# Minibinder variants against NrdH-redoxin

The target is NrdH-redoxin from Actinomycetes.

Target sequence: MDPSQEQSAVSPGGAGDRGVLVEVLTKPGCHLCEEALAVTAEACAEFALEPVEVDLSADPEALARHAEEIPVLRIDGRVRDFWRFDPIRLRRMLREATAR

Starting binder sequence: NLLKKKIKKAVKKVAKKEAKKFYKSKKVQRLATLALALQLEDAPSLKEALEYFQYKVVQIIEIERKKEKIKEKFSPKETKKFVKRIFDAFLNQ

The predicted pose of the binder on its target:
């Protein structure tokens, strides 16, 4: 068996998933979204992460739910910020999430 | 002159009224409450939660004032009263 394919560093279960999912919820015509994406990408790069843009135009229920607060920052499925993200707080949250 | 004084007084009264209307908006209050809830759930301390809340209230004021085409800036006193009102309402839930 290929040793690289049987890496011992792979952790089992949920405790073994060390990935941090950083999402920015957006919509078409969102004037604040470019800034939010840029701020999030800059912070994520310091932790070797890349944020995922989630365009809510494909999800009318979620778009309606978040319409007044887009863009929304979501980390590991939980909403953490909206509109213009606080870059110092964002880095703190990423530091905490990646240290788990 | 007296007429000029009456005009300036009327302009100040209108600006104060628009600020009060803005702060009583259900949308503005909902967004401010969301900002507070997000920080009190995740902040390392109450001080840091309140600092973020103040940061968000400034954003809400800037963005919603522009959407409503309100050109007059809100006074720091009126902003402080709004922050206190929302914070007190949140603590009493």
């Amino acid at each position: 068996m290929d040793p690289s394919q049987e890496q011992s560093a792979v952790s089992p279960g949920g405790a073994g998933d060390r990935g941090v999912l950083v999402e920015v919820l957006t919509k078409p015509g969102c004037h604040l979204c470019e800034e939010a994406l840029a701020v999030t990408a800059e912070a994520c790069a310091e932790f070797a992460l890349e944020p995922v843009e989630v365009d809510l135009s494909a999800d009318p229920e979620a778009l309606a739910r978040h319409a007044e607060e887009i863009p929304v920052l979501r980390i590991d499925g939980r909403v953490r910020d909206f509109w213009r993200f606080d870059p110092i707080r964002l880095r703190r949250m990423l530091r905490e999430a990646t240290a788990r | 002159n007296l007429l000029k004084k009456k005009i300036k007084k009327a302009v100040k009264k209108v600006a104060k009224k628009e600020a009060k209307k803005f702060y009583k908006s259900k949308k503005v209050q909902r967004l401010a409450t969301l900002a507070l809830a997000l920080q009190l759930e995740d902040a390392p301390s109450l001080k840091e939660a309140l600092e973020y809340f103040q940061y968000k209230v400034v954003q809400i004021i800037e963005i919603e004032r522009k959407k409503e085409k309100i050109k007059e800036k809100f006074s720091p006193k009126e902003t402080k009263k709004f922050v206190k009102r929302i914070f007190d309402a949140f603590l009493n839930q």

All structures and binding outcomes here are predictions, with no experimental measurement behind them.

## Interface edges along binder helices 2 and 3

The first variant applies Arg30Lys+Ala35Met+Glu64Lys to the starting binder, in which Arg30 forms salt bridges with target Glu68 and Glu69, Ala35 rests on target Phe82, and Glu64 lies against target Trp83. This form is predicted to perform worse than the start, which remains the working design. Met35 still meets target Phe82 and binder Lys27 gains a bridge to target Glu68, but neither new lysine finds a lasting partner. Lysine may be a poor substitute for the broad guanidinium group of Arg30, although that edit is not isolated.

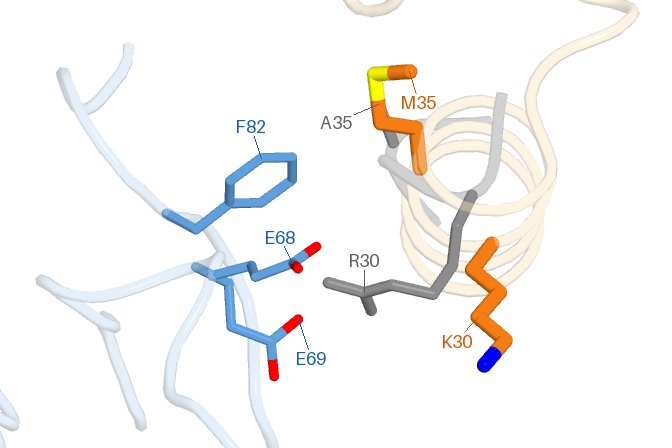
Arg30Lys and Ala35Met, with old side chains in gray, new ones in orange, and target Glu68, Glu69 and Phe82 in blue. These views use one predicted model apiece and draw its polar contacts as dashes; the text follows the consensus of the predictions, so the two can differ.

In Gln39Trp+Glu48Tyr+Gln59Leu, the outgoing Gln39 touches target Arg89, Glu48 has no stable partner, and Gln59 hydrogen-bonds to the backbone of target Arg84. According to the prediction, these edits make the binder worse at holding the target. Trp39 makes no lasting contact, Tyr48 only grazes target Arg89 and Arg92, and Leu59 lies against target Trp83 and Arg84. A leucine side chain cannot supply the hydrogen bond, which may contribute to the loss.

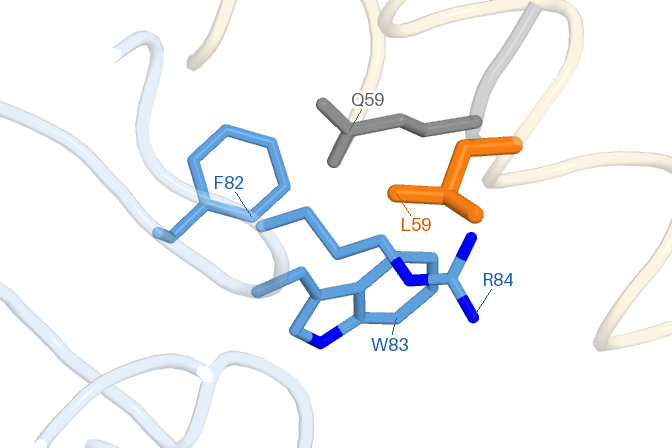
Gln59Leu beside target Phe82, Trp83 and Arg84.

Glu48Met alone replaces a helix 3 glutamate that does not engage the target. The computed binding is essentially unchanged, and the edit is not kept. Methionine is equally unengaged, which suggests that the position matters little, even though binder Tyr52 loses contact with target Asp81.

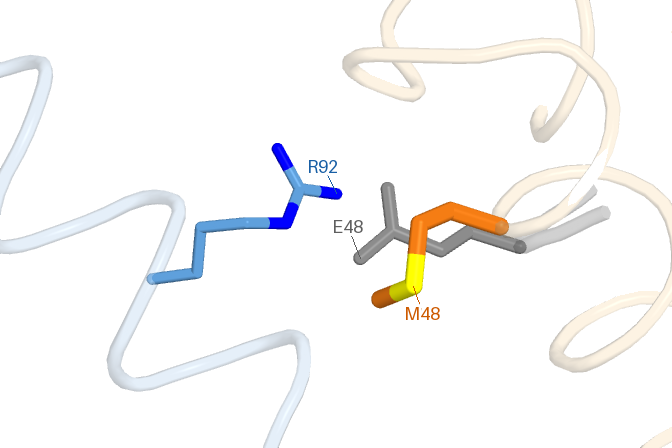
Glu48Met, shown with target Arg92.

Tyr55Asn+Glu64Arg changes two helix 3 residues that lie against target Asp86 and Trp83, respectively. Were the binder to take on both edits, the expected result would be improved binding, so this variant becomes the working design. Asn55 has no stable contact, while Arg64 forms a salt bridge with target Glu68. Binder Lys27 and Lys67 also pair with that glutamate as Arg30 releases it. Replacing an acid with a base near an acidic target loop plausibly helps, but the two edits are not tested separately.

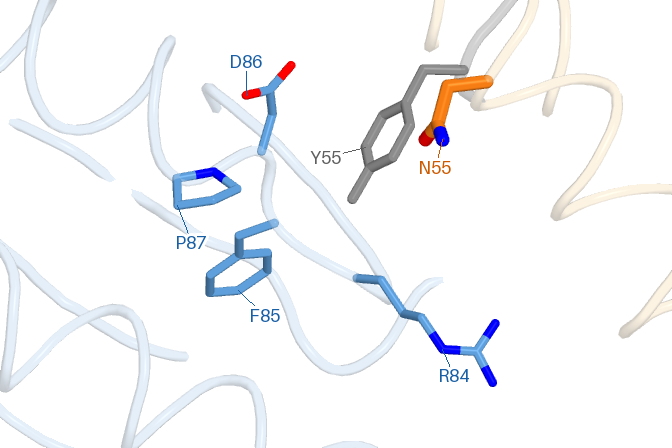
Tyr55Asn near target Arg84, Phe85, Asp86 and Pro87.

## Target Asp81, Phe82 and the flanking charges

Lys56Tyr replaces a helix 3 lysine that forms a salt bridge with target Asp81, lies on target Phe82, and hydrogen-bonds to the target backbone at Phe82 and Arg84. With this edit, predicted affinity falls sharply. The model cannot place the binder reliably, so the contacts of Tyr56 are unknown. A neutral, rigid ring probably cannot stand in for an ammonium group that serves a carboxylate and the backbone at once.

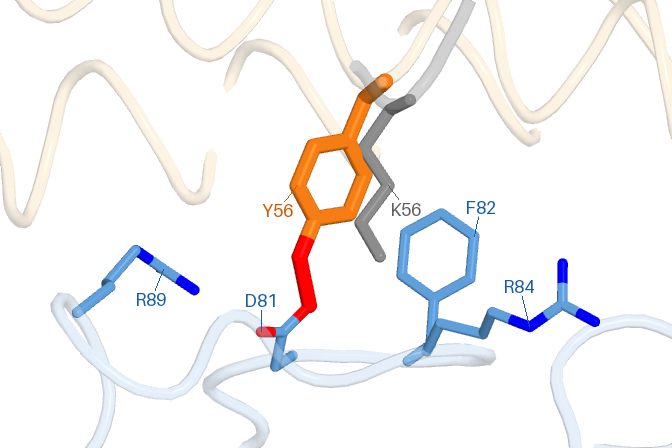
Lys56Tyr with target Asp81, Phe82, Arg84 and Arg89.

Lys27Asn+Leu31Tyr+Leu38Ala runs along helix 2, where Lys27 pairs with target Glu68, Leu31 touches target Trp83, and Leu38 covers target Val79, Arg80 and Phe82. The variant is modelled as a far worse binder than the working design. No dependable arrangement of the complex emerges. The lost charge at 27, the added bulk at 31 and the reduced nonpolar surface at 38 could each be responsible.

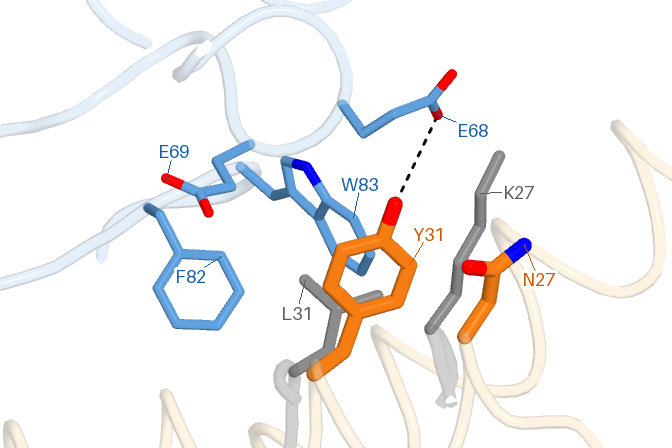
Leu31Tyr and Lys27Asn with target Glu68, Glu69, Phe82 and Trp83.

Arg30Asn+Asp42Glu+Glu62Gln alters three charged residues: Arg30 pairs with target Glu69, Asp42 with target Arg80, Arg89 and Arg92, and Glu62 with target Arg84. Against the target, this form is predicted to perform worse than the working design. Asn30 and Gln62 have no lasting partners, and the longer Glu42 keeps target Arg89 and Arg92 but loses Arg80. Reduced charge pairing is a likely cause, although it cannot be assigned to one edit.

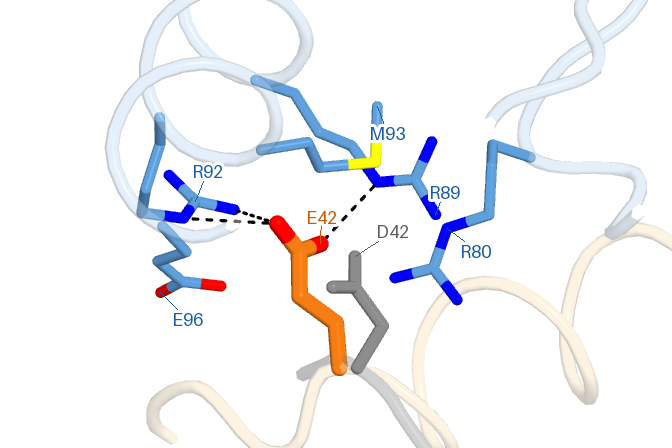
Asp42Glu among target Arg80, Arg89, Arg92, Met93 and Glu96.

Lys27Arg+Gln39Ile+Arg64Thr replaces two residues bridged to target Glu68, along with a glutamine that only brushes target Arg89. According to the prediction, the combination makes the binder better at holding the target, and all three edits are carried forward. Ile39 settles against target Arg89, while Arg27 and Thr64 lightly touch target Glu68 and Trp83, respectively. Binder Arg30 regains its bridge to target Glu68, and binder Leu31 and Ile60 now meet target Phe82. The added nonpolar packing may outweigh the lost salt bridges, including those of binder Glu62 and Lys67.

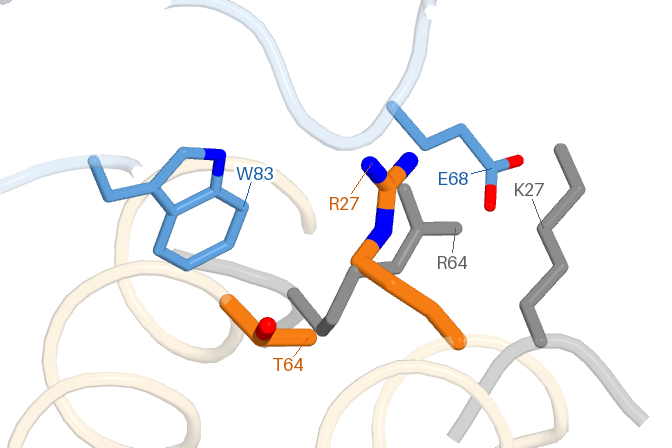
Lys27Arg and Arg64Thr near target Glu68 and Trp83.

Arg27Ser shortens the side chain that now just reaches target Glu68. The computed change in binding is negligible, and Arg27 stays. Serine makes a similarly faint contact, so a long basic residue appears dispensable here.

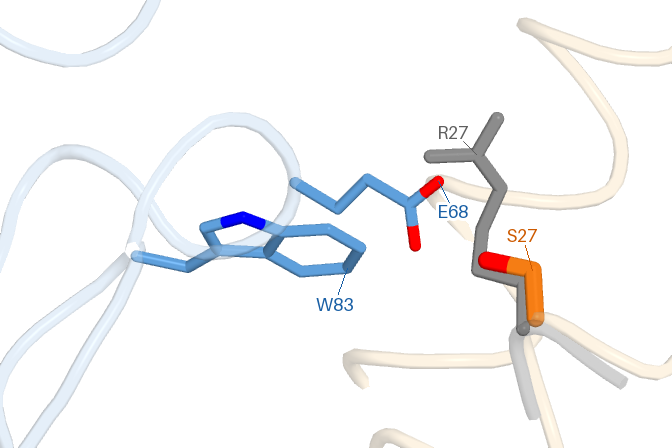
Arg27Ser, shown with target Glu68 and Trp83.

Lys56Trp again removes the lysine that engages target Asp81 and the neighbouring backbone. Were the binder to adopt it, the predicted result would be a large loss of binding. Trp56 lies against target Asp81 and Phe82 but makes neither the salt bridge nor the hydrogen bonds, and binder Ile39 and Tyr52 also lose interactions. Together with Lys56Tyr, this suggests that aromatic bulk cannot replace the lysine's polar contacts.

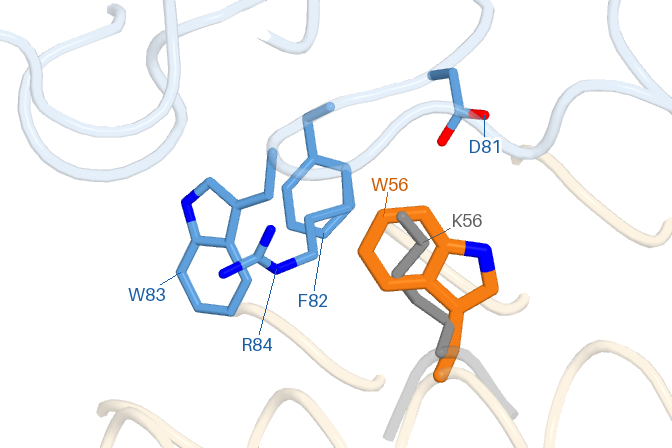
Lys56Trp beside target Asp81, Phe82, Trp83 and Arg84.

## Around the target's arginine patch

Ala43Pro changes a loop residue just after binder helix 2 that has no stable target contact. With proline here, affinity is expected to decrease. Pro43 is also unengaged, but neighbouring Asp42 loses its bridges to target Arg80 and Arg89 and lies near the like charge of target Glu96. The restricted proline backbone probably acts indirectly, by displacing that aspartate.

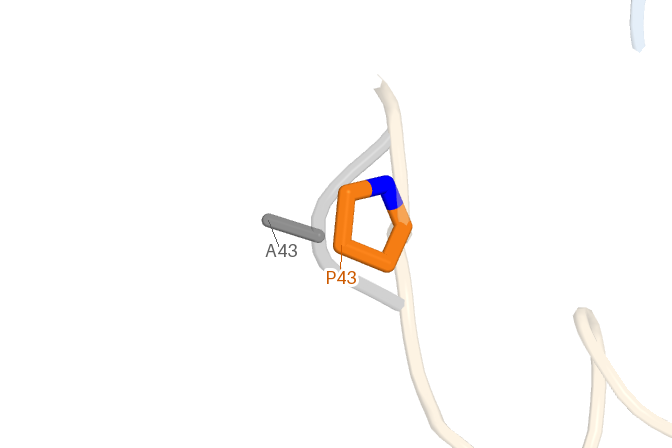
Ala43Pro in the binder, with no target residue near enough to draw.

In Arg30Lys+Leu38Asp+Gln59Trp, the outgoing Arg30 pairs with target Glu68, Leu38 covers the target strand from Val79 to Phe82, and Gln59 bonds to the backbone of target Arg84. This variant is predicted to be a much poorer binder than the working design. Lys30 has no lasting partner, and Trp59 touches target Leu32 and Arg84 without the hydrogen bond. Asp38 trades strand packing for salt bridges with target Arg78, Arg80 and Arg89. These new charge pairs apparently do not repay the combined losses.

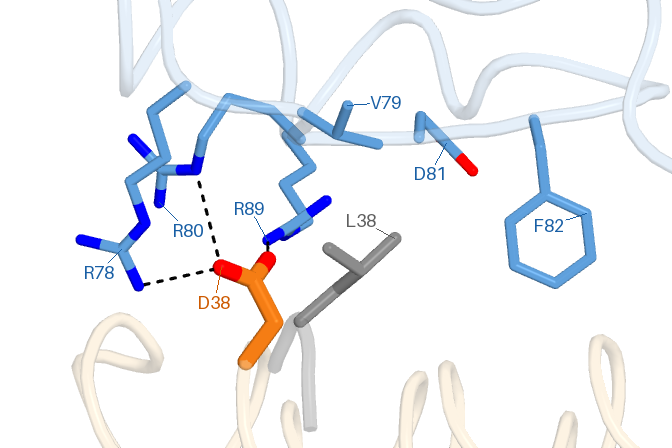
Leu38Asp with the target strand from Arg78 to Phe82 and target Arg89.

Tyr52Gln removes a helix 3 ring that hydrogen-bonds to target Asp81 and leans on target Arg89. In the model, this form performs on a par with the working design, which keeps Tyr52. Gln52 only skims target Asp86, Arg89 and Arg92. Gains elsewhere, including a backbone hydrogen bond between binder Leu38 and target Arg80, may compensate, or the ring may simply contribute little.

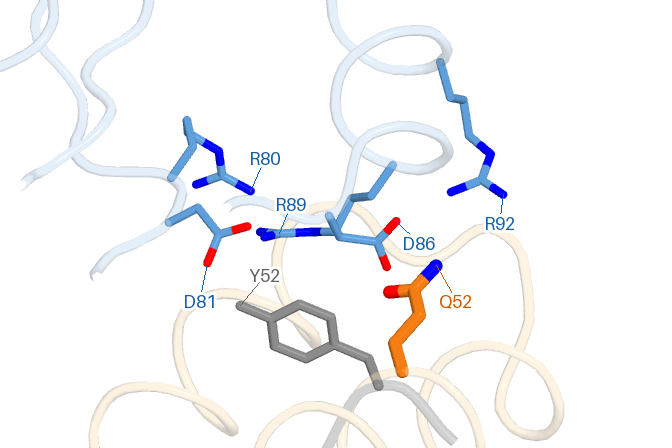
Tyr52Gln among target Asp81, Asp86, Arg89 and Arg92.

Asp42Gln+Ile63Val neutralizes the partner of target Arg80 and Arg89 and trims a side chain resting on target Trp83. According to the prediction, the pair makes the binder far worse at holding the target. Gln42 touches target Arg80 without a salt bridge, Val63 still meets target Trp83, and binder Leu31 and Ile39 lose packing contacts. The missing charge is the likelier cause, in line with Ala43Pro, but Ile63Val may share the cost.

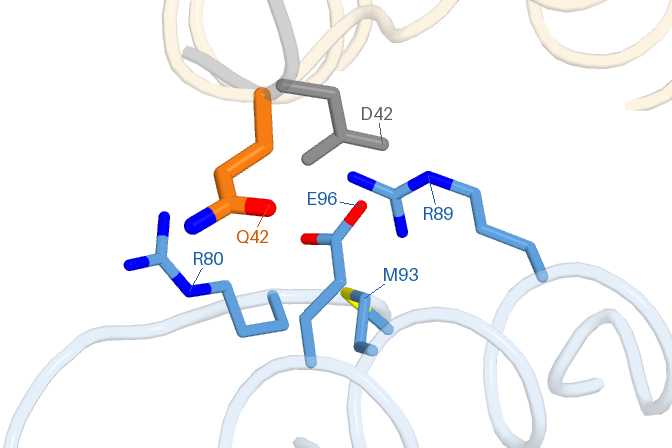
Asp42Gln near target Arg80, Arg89, Met93 and Glu96.

Glu41Ala removes the adjacent acid, which pairs with target Arg78. Computed binding shows no appreciable change, and Glu41 is retained. Alanine makes no stable contact, so this salt bridge seems to add little, perhaps because water serves both charges about as well.

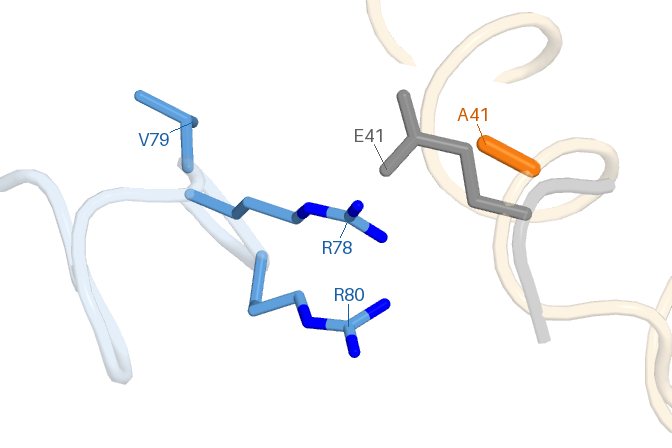
Glu41Ala beside target Arg78, Val79 and Arg80.

## Binder framework and the contacts it supports

Val83Ala shrinks a residue in binder helix 4 that has no lasting contact with the target. Were the binder to take on this edit, the predicted result would be better binding, and it joins the working design. Ala83 is likewise out of contact. Binder Asp42 gains packing against target Met93, while binder Leu38, Ile39 and Tyr52 give up interactions. These contacts do not explain the improvement.

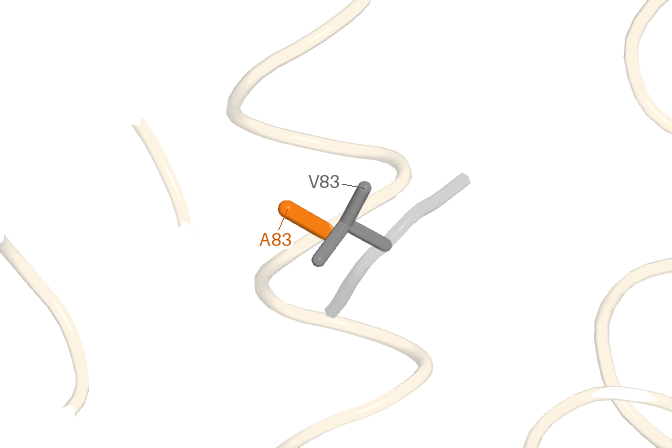
Val83Ala in the binder, with no target residue within drawing range.

In Glu51Lys+Tyr52Asn+Gln59Glu, the outgoing Glu51 has no stable partner, Tyr52 leans on target Arg89, and Gln59 bonds to the backbone of target Arg84. With these edits, affinity is expected to stay about the same, and none is kept. Lys51 is unengaged, Asn52 makes only glancing contacts, and binder Asp42 gains a bridge to target Arg92. Unlike leucine or tryptophan, Glu59 preserves the backbone hydrogen bond, which may be why it is tolerated.

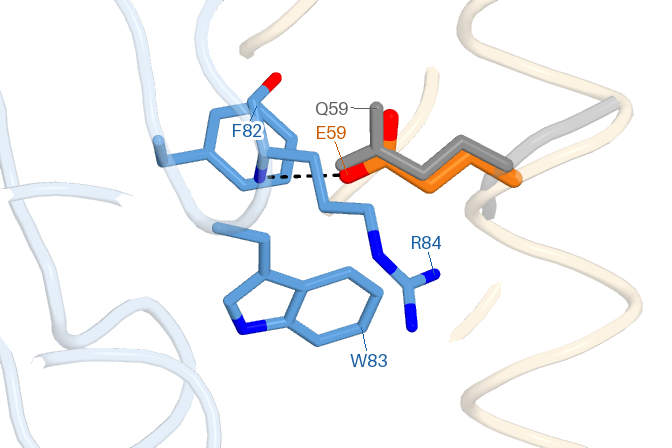
Gln59Glu with target Phe82, Trp83 and Arg84.

Pro44Trp replaces a loop proline that rests against target Arg92. The variant is modelled as a worse binder than the working design. Trp44 reaches target Arg89 and Arg92, and some packing returns elsewhere, but binder Glu41 loses its bridge to target Arg80 and binder Asp42 loses packing against target Arg80 and Met93. Exchanging proline for a bulky ring may unsettle the end of helix 2.

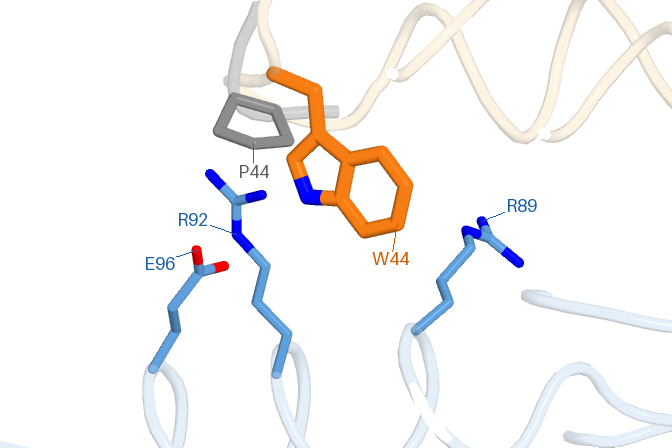
Pro44Trp near target Arg89, Arg92 and Glu96.

Leu34Asp+Ile60Val+Ile63Glu alters three nonpolar residues: Leu34 touches target Glu69 and Phe82, Ile60 touches target Phe82, and Ile63 touches target Trp83. Against the target, this form is predicted to perform far worse than the working design. Asp34 loses the leucine's packing and sits near the like charge of target Glu69, while Val60 and Glu63 both meet target Trp83. Repulsion and poorer nonpolar cover of the aromatic rings are plausible causes, with the share of each edit unresolved.

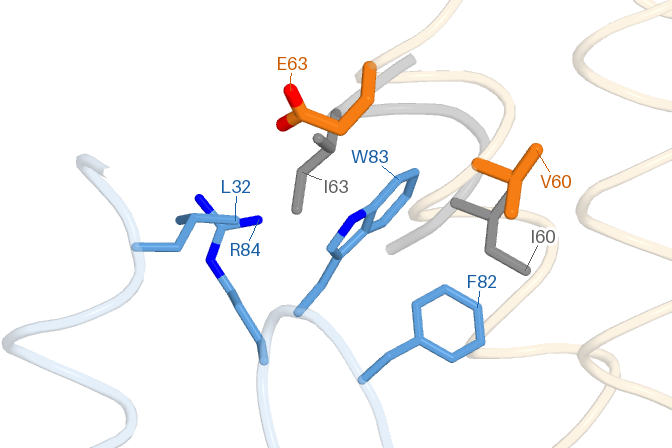
Ile63Glu and Ile60Val with target Leu32, Phe82, Trp83 and Arg84.

## The interface as a whole

The best design overall carries Lys27Arg+Gln39Ile+Tyr55Asn+Glu64Thr+Val83Ala relative to the start. It is predicted to bind far better than the starting binder, and its interface is modelled with confidence.

Final binder sequence: NLLKKKIKKAVKKVAKKEAKKFYKSKRVQRLATLALALILEDAPSLKEALEYFQNKVVQIIEITRKKEKIKEKFSPKETKKFAKRIFDAFLNQ

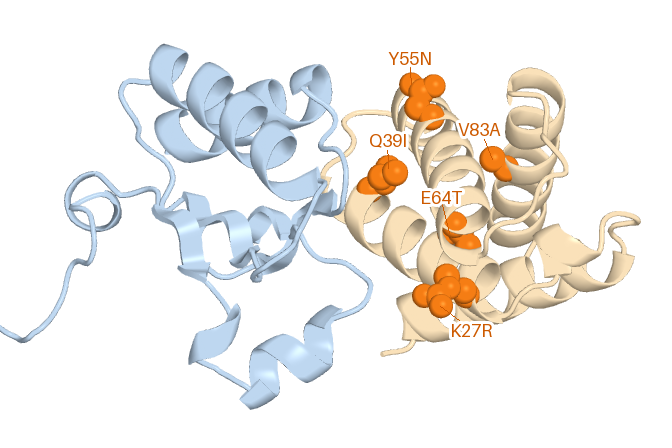
The final complex, with the target in pale blue, the binder in pale orange, and side chains that differ from the start as orange spheres.

The predictions most clearly favor lysine at binder position 56, where it joins target Asp81 and the backbone of Phe82 and Arg84. Around it, they favor aliphatic side chains: binder Leu31, Leu34, Ala35, Ile60 and Ile63 over target Phe82 and Trp83, and binder Leu38 against target Val79 and Arg80. On the flanks, they favor binder Arg30 facing target Glu68 and Glu69, and binder Asp42 facing target Arg80 and Arg89, with Ala43 and Pro44 in the adjoining binder loop. Binder position 59 appears to need a side chain that can hydrogen-bond to the backbone of target Arg84. Apart from positions 43, 44 and 56, these preferences are inferred from combined edits.

Binder positions 27, 41, 48 and 52 tolerate the single substitutions tried, and alanine is favored over valine at binder position 83, outside the interface. The predictions argue against aromatic residues at binder position 56, proline at 43 and tryptophan at 44. Less directly, they also disfavor neutralizing binder Asp42, replacing binder Arg30, and placing acids in the binder's nonpolar face, even where those acids form new salt bridges.